# Shaping an antibody Fv against a putative Bacteroidota endonuclease

A tryptophan, the only one in the target sequence, sits in a loop beside the strands and helices of the binding site. The target is a putative endonuclease from Bacteroidota, possibly a single domain of it. All structures and binding effects here are a model's best guesses, not measurements.

Target: MNFVVYILFSASLGKYYVGQTQDLEVRLQQHNSGRGKFTSTGAPWAVVHQQTFATRAEAVRLETTIKKRGIRRYLEAI

Starting Fv: VH: QVQLVQSGAEVKKPGSSVKVSCKASGYTFTDHYINWVRQAPGQGLEWMGRVFPEKGDTDYAEKFKKRVTITADKSTSTAYMELSSLRSEDTAVYYCARLSGYPGGKLYWGQGTLVTVSS VL: EIVLTQSPDFQSVTPKEKVTITCSANSAIYNIYWYQQKPDQSPKLWVHGTFLLASGVPSRFSGSGSGTDFTLTINSLEAEDAATYYCHHRGNDSSTFGGGTKVEIK

Co-folded model of the target and the binder:
Amino acid sequence: MNFVVYILFSASLGKYYVGQTQDLEVRLQQHNSGRGKFTSTGAPWAVVHQQTFATRAEAVRLETTIKKRGIRRYLEAI
Amino acid sequence: QVQLVQSGAEVKKPGSSVKVSCKASGYTFTDHYINWVRQAPGQGLEWMGRVFPEKGDTDYAEKFKKRVTITADKSTSTAYMELSSLRSEDTAVYYCARLSGYPGGKLYWGQGTLVTVSS
Amino acid sequence: EIVLTQSPDFQSVTPKEKVTITCSANSAIYNIYWYQQKPDQSPKLWVHGTFLLASGVPSRFSGSGSGTDFTLTINSLEAEDAATYYCHHRGNDSSTFGGGTKVEIK
Repeated sequence: MNFVVYILFSASLGKYYVGQTQDLEVRLQQHNSGRGKFTSTGAPWAVVHQQTFATRAEAVRLETTIKKRGIRRYLEAI
Repeated sequence: QVQLVQSGAEVKKPGSSVKVSCKASGYTFTDHYINWVRQAPGQGLEWMGRVFPEKGDTDYAEKFKKRVTITADKSTSTAYMELSSLRSEDTAVYYCARLSGYPGGKLYWGQGTLVTVSS
Repeated sequence: EIVLTQSPDFQSVTPKEKVTITCSANSAIYNIYWYQQKPDQSPKLWVHGTFLLASGVPSRFSGSGSGTDFTLTINSLEAEDAATYYCHHRGNDSSTFGGGTKVEIK
């Protein structure tokens, strides 16, 4: 199984978003179609980072780390 | 501000090893990956690997995995790249770099270290 | 491991004409970077997030693509755009550059 942690950026909003999914293509289409409550105004969202894990626990740990540290600070480190 | 300063050019014989240093200043050394990228004369860029200095975690390109060792010394804020079993096709300029290039971030490259491998 | 193949290796283009550079991956990816490198200089970040121009990059540049096929476009070539362009992918624990595309003024 593949669990994907991804980071998006909206140039129009100047905002980052971090999420987790098992199907990034579908999730990205949802974000860019405006169907999601949290992404309805920021399309198009660019994928600026992704990491794939075998387990949900690994993905949750990374997502939590990114949110706590700050998405921009995390991206600058890697 | 941010600086990556590399060791000087080297001339090596086939079969030997080279160790290039990269001294970092102007930022918190333990917070950022240092990448190593090489460029042979007239050729493209090749990513070799990287190190995260806090714990010394490394990632290597498959092409170099058996011959490269990348390390970091936190006490001197210096990263190292050692390439063994040198061949003539290893002649290149070797760069250390911070490749974090997302909004608000910048790329930082060392000045490059020419390594020439000749008999 | 991701392999990136750029095309063409070289273009000589008349000023003001359109330049198209392609980057093909051996399997689907979601993000590509583009770098510009001039002779005797270190590479500069040019595009990130597939289509987001880096700071200071002129609007005549655009990035696009998805899946395995990505494109950098210069809609009207200027003299200062003569350089080598590289695509770049960053995975979990690896990174890969394309072979480069050299663009010259005809």

H: and L: mark the binder's heavy and light chains, each numbered sequentially. Residues without a prefix belong to the target. Each step mutates the template, the best design so far.

## Step 1: H:D31Y + L:F51Q

Problem: Following H:D31Y + L:F51Q, how does binding compare with the template's?

Solution: It is predicted to be worse. In CDR-L2, L:Phe51 lies against Pro44, Trp45 and Ala46, while glutamine reaches only Ala46. Position H:31 merely grazes the target with either side chain. The lost ring is the likelier cause, though the pair cannot be separated.

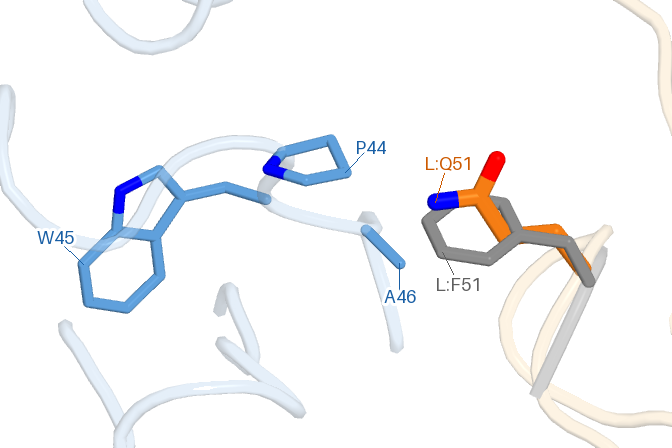
L:F51Q beside Pro44, Trp45 and Ala46, with the old side chain gray, the new one orange and target residues blue. These views use one predicted model apiece and draw its polar contacts as dashes; a bond that most other predictions lack is treated as absent in the text.

## Step 2: L:F51N

Problem: If the binder carried L:F51N, would binding get stronger?

Solution: No, it is expected to weaken. Asparagine makes no lasting contact with the target. It is probably too short and polar to cover the nonpolar patch from Pro44 to Ala46.

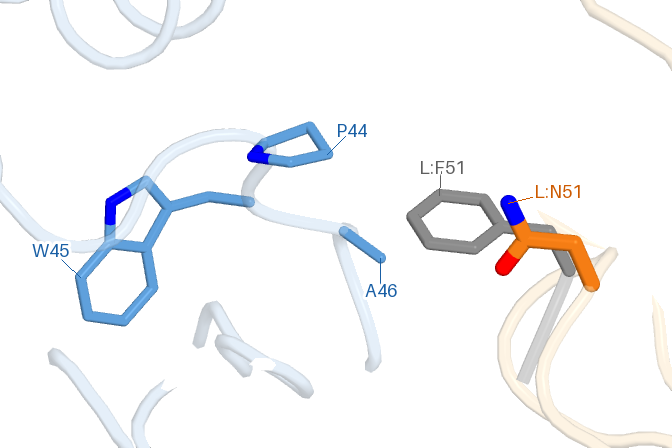
L:F51N with Pro44, Trp45 and Ala46.

## Step 3: H:Y33F + H:Y102W + L:Y30I

Problem: What would you expect from H:Y33F + H:Y102W + L:Y30I?

Solution: Expect much weaker binding, with no reliable placement of the binder. In the template, H:Tyr33 meets Ala77 and Ile78, H:Tyr102 rests on Leu75, and L:Tyr30 spans Leu24, Glu25, Val47 and Gln50. With three contact points altered, no single mutation can be blamed.

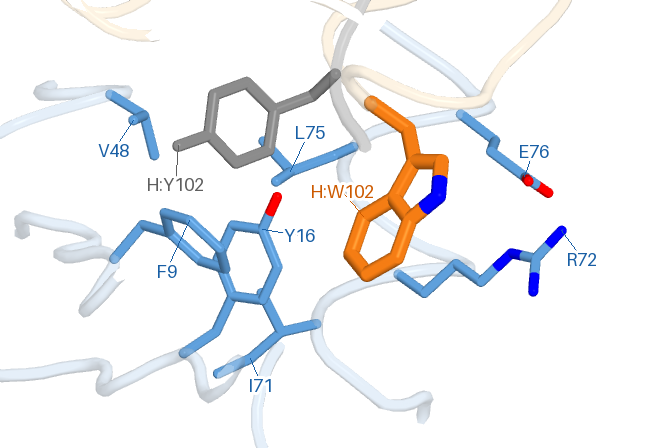
H:Y102W with Phe9, Tyr16, Val48, Ile71, Arg72, Leu75 and Glu76.

## Step 4: H:H32N + H:Y102I + L:F51Y

Problem: After H:H32N + H:Y102I + L:F51Y, how does the binder compare?

Solution: Predicted binding is far worse. H:His32 had hydrogen-bonded to the Glu76 backbone and leaned on Glu76 and Ala77, and the other two rings also touched the target. The model cannot settle on an arrangement, leaving no new contacts to explain the drop.

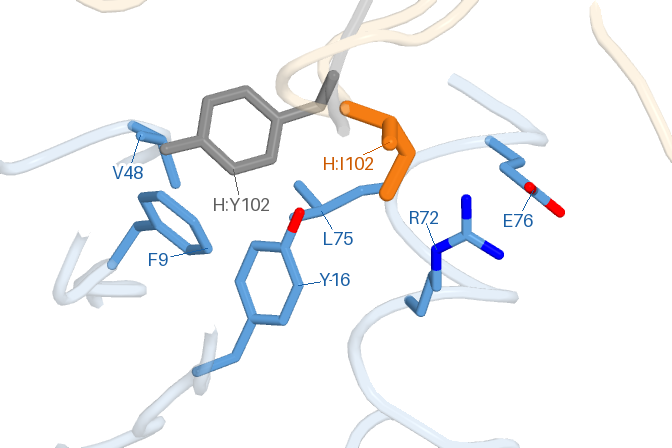
H:Y102I with Phe9, Tyr16, Val48, Arg72, Leu75 and Glu76.

## Step 5: H:P103L + L:N92D

Problem: Would H:P103L + L:N92D strengthen binding?

Solution: No, modelled binding stays about the same, so the template stands. In CDR-H3, leucine keeps proline's contact with Phe9 and backbone hydrogen bond to Tyr16, but stops packing against Tyr16. H:Gly101 gains a backbone bond with Leu75. Like the asparagine, L:Asp92 touches Gln51 and bonds to the Thr52 backbone.

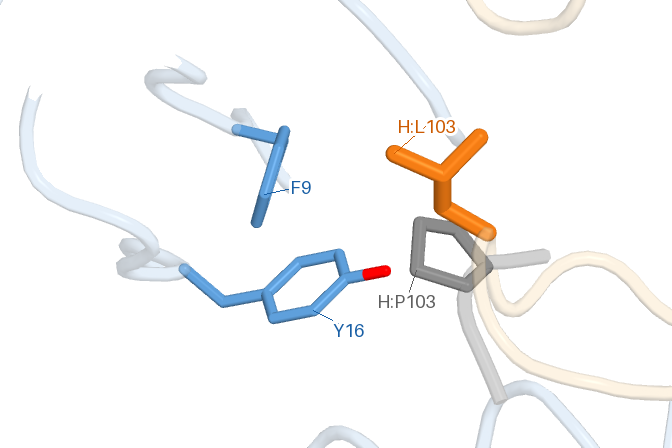
H:P103L with Phe9 and Tyr16.

## Step 6: H:Y102K + L:Y30Q

Problem: What should H:Y102K + L:Y30Q do?

Solution: Expect weaker binding. Lysine keeps the Leu75 contact and forms a salt bridge with Glu76, but approaches the similarly charged Arg72. In CDR-L1, L:Gln30 loses Glu25. Repulsion or the loss of two rings may outweigh the bridge and the H:Gly101 bond to Leu75, which appears again.

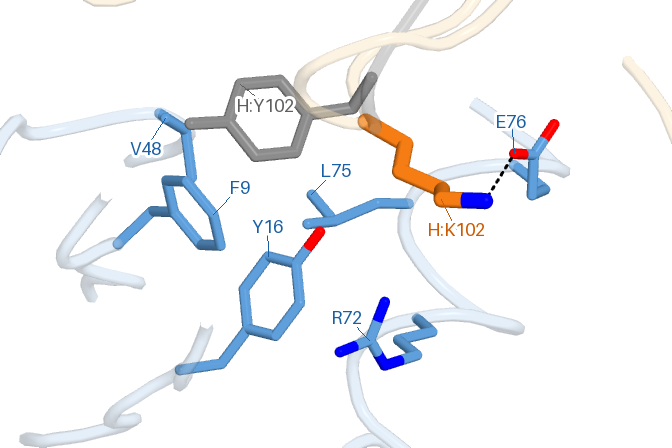
H:Y102K with Phe9, Tyr16, Val48, Arg72, Leu75 and Glu76.

## Step 7: H:P103V

Problem: With H:P103V, how does the binder measure up?

Solution: It is predicted to bind better and becomes the template. Valine preserves the packing on Phe9 and Tyr16 and the backbone bond to Tyr16. H:Gly101 bonds with Leu75, while L:Tyr30 lets go of Gln50. A compact nonpolar group may suit these aromatics while freeing the loop from proline's constraint.

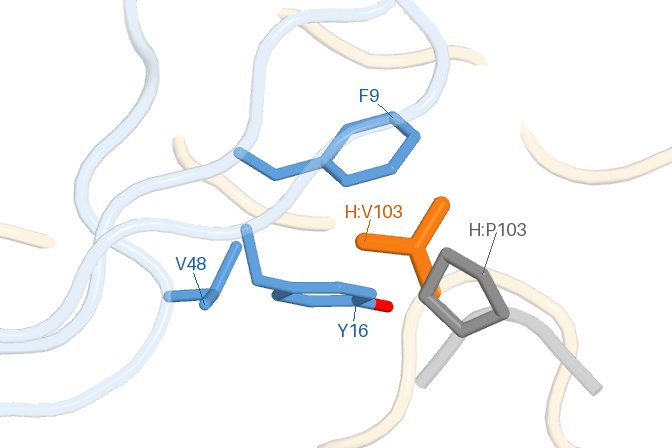
H:P103V with Phe9, Tyr16 and Val48.

## Step 8: H:D57R

Problem: If the binder carried H:D57R, would it bind more tightly?

Solution: No, computed binding hardly changes, and the mutation is not kept. Neither side chain at this CDR-H2 position engages the target, which probably explains why reversing the charge matters little. L:Tyr30 regains Gln50.

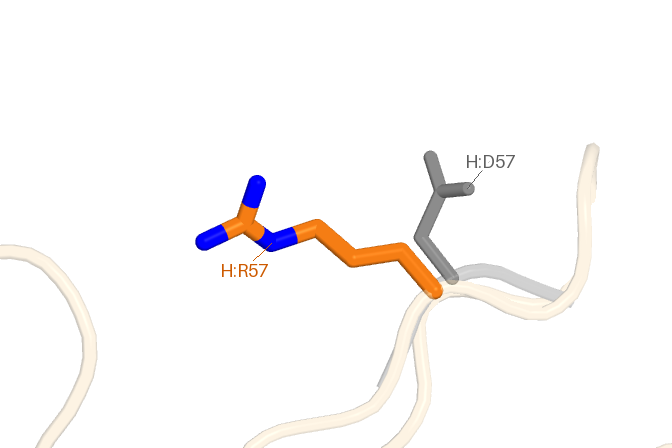
H:D57R, with no target residue near enough to draw.

## Step 9: L:F51L

Problem: What would you expect of L:F51L?

Solution: Weaker binding is likely. Leucine holds Ala46 but loses Pro44 and Trp45, and L:Tyr30 regaining Gln50 does not compensate. Being nonpolar seems insufficient here, as the patch appears to need a broad, flat ring.

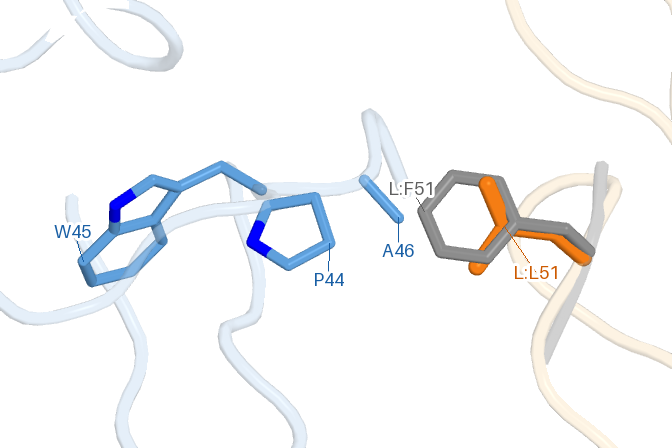
L:F51L with Pro44, Trp45 and Ala46.

## Step 10: H:S100D + L:Y33F

Problem: Following H:S100D + L:Y33F, how does the binder fare?

Solution: It is predicted to bind far worse. Phenylalanine lacks the hydroxyl with which L:Tyr33 bonded to the Val48 backbone. H:Asp100, like serine, only brushes Leu75 and Glu76, but brings negative charge near that glutamate. Either could hurt, despite a new hydrogen bond from H:Tyr102 to Arg72.

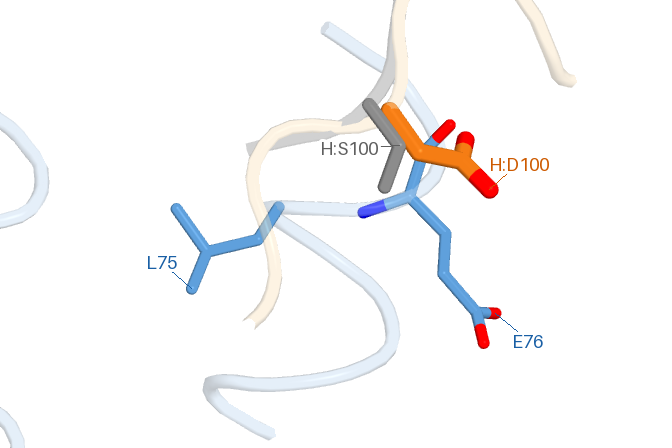
H:S100D with Leu75 and Glu76.

## Step 11: H:E54G + H:G101A + L:D93N

Problem: Would H:E54G + H:G101A + L:D93N tighten binding?

Solution: Yes, according to the prediction, and all three enter the template. H:Ala101 keeps the backbone bond with Leu75 and adds a methyl group against Leu75 and Ile78. L:Asn31 gains a bond to the Val47 backbone. The methyl is a plausible cause, though removing two acids that have no lasting target contact may also contribute.

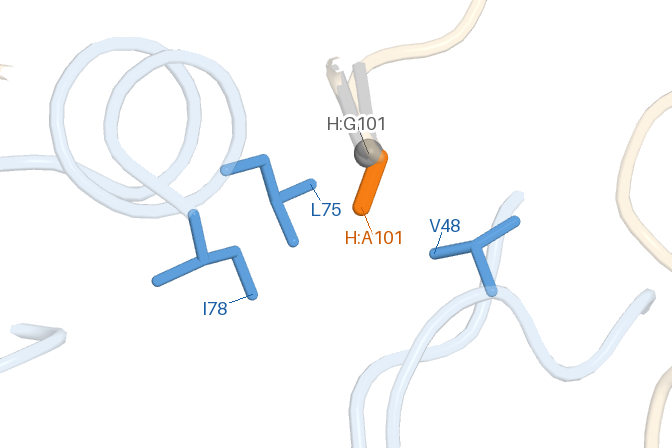
H:G101A with Val48, Leu75 and Ile78.

## Step 12: H:Y102W + H:L107M

Problem: What should follow from H:Y102W + H:L107M?

Solution: Expect stronger binding, and both are carried forward. H:Tyr102 by now touches Tyr16, Arg72, Leu75 and Glu76, and the larger tryptophan adds Ile71. H:Ser100 gains a hydrogen bond to Glu76. Position H:107 stays off the target, so the ring probably matters more. Its poor showing in step 3 may reflect the accompanying mutations or the earlier loop.

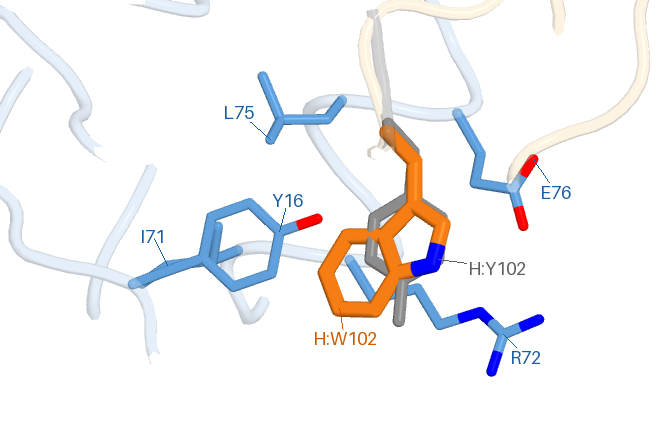
H:Y102W with Tyr16, Ile71, Arg72, Leu75 and Glu76.

## Step 13: H:A101V

Problem: After H:A101V, how does binding compare with the template's?

Solution: It is modelled as worse. Valine still touches Leu75 and Ile78 but loses the backbone bond with Leu75. H:Ser100 also loses its bond to Glu76 and H:Trp102 leaves Ile71, although L:Tyr33 regains its Val48 bond. The extra bulk probably pushes the loop out of place.

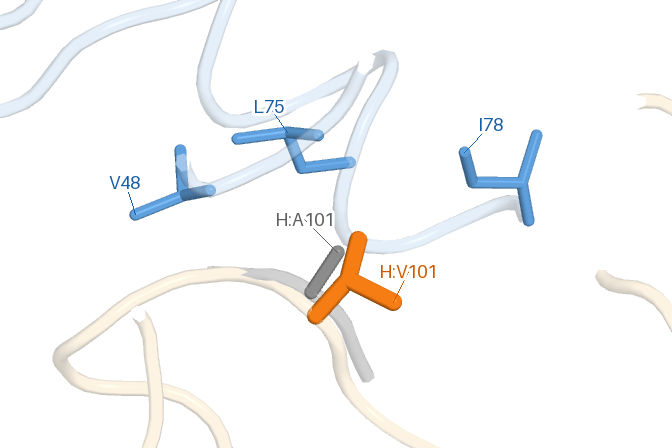
H:A101V with Val48, Leu75 and Ile78.

## Step 14: H:W102Y + L:F51S

Problem: If the binder carried H:W102Y + L:F51S, would binding improve?

Solution: No, it is predicted to weaken. Tyrosine falls short of Ile71, serine gives up Pro44, Trp45 and Ala46, and the L:Asn31 bond shifts from Val47 to Val48. Both mutations reduce nonpolar coverage, so either may contribute.

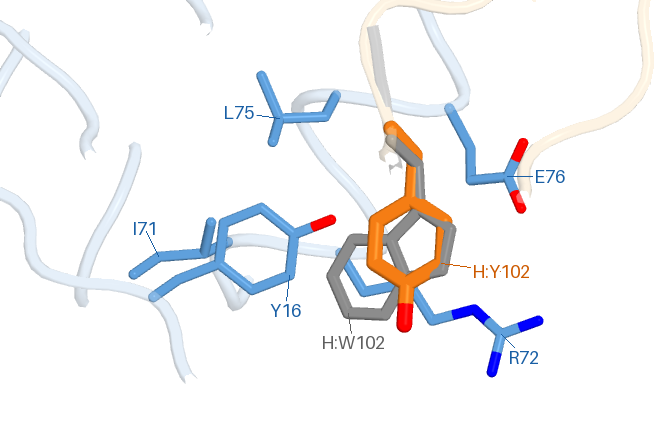
H:W102Y with Tyr16, Ile71, Arg72, Leu75 and Glu76.

## Step 15: H:V103S + L:F51Y

Problem: What would you expect with H:V103S + L:F51Y?

Solution: Expect much weaker binding. Serine adds a hydrogen bond to Tyr16 but no longer packs on it or Phe9. L:Tyr51 bonds to the Ala46 backbone but leaves Pro44 and Trp45. The H:Trp102 contact with Ile71 and the H:Ser100 bond to Glu76 also go. The new polar bonds apparently cannot repay the lost packing.

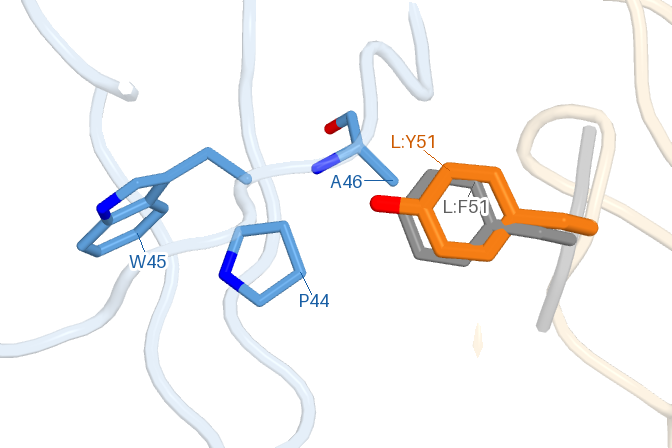
L:F51Y with Pro44, Trp45 and Ala46.

## The resulting design

The best design is the template from step 12, carrying H:E54G + H:G101A + H:Y102W + H:P103V + H:L107M + L:D93N. It is predicted to bind far better than the start, with a confidently modelled interface.

Final Fv: VH: QVQLVQSGAEVKKPGSSVKVSCKASGYTFTDHYINWVRQAPGQGLEWMGRVFPGKGDTDYAEKFKKRVTITADKSTSTAYMELSSLRSEDTAVYYCARLSAWVGGKMYWGQGTLVTVSS VL: EIVLTQSPDFQSVTPKEKVTITCSANSAIYNIYWYQQKPDQSPKLWVHGTFLLASGVPSRFSGSGSGTDFTLTINSLEAEDAATYYCHHRGNNSSTFGGGTKVEIK

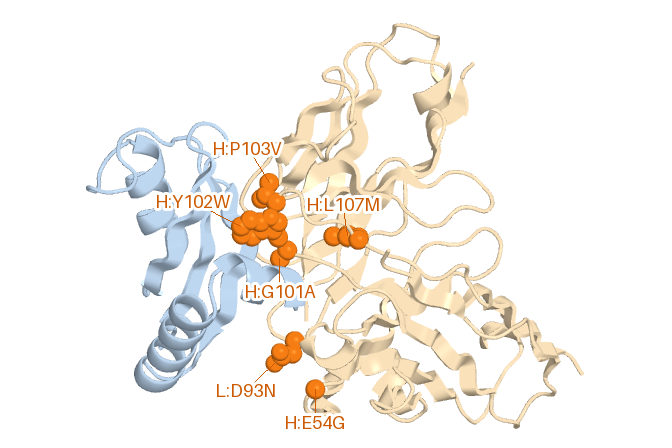
The final complex, with the target pale blue, the binder pale orange and side chains that differ from the start as orange spheres.

## What does this target want?

The predictions favor a closely fitted, nonpolar CDR-H3. That means small alanine at H:101 against Leu75 and Ile78, broad tryptophan at H:102 reaching Ile71, and compact valine at H:103 against Phe9 and Tyr16. Only the valine's benefit is shown in isolation. They also favor phenylalanine at L:51 over Pro44, Trp45 and Ala46, since every design replacing it fares worse.

Around these, H:His32, H:Tyr33 and L:Arg90 bond to the target's backbone from Glu76 to Ile78, and H:Ser100 bonds to Glu76. L:Tyr30 covers Leu24, Glu25 and Val47, L:Leu52 meets Phe9 and Ala46, and L:Asn31 and L:Asn92 bond to strand backbones.

The predictions argue against bulk beyond alanine at H:101 and against trading nonpolar packing for polar contacts. Less certainly, because these changes come with others, they discourage lysine at H:102, aspartate at H:100 and removing the hydroxyl of L:Tyr33.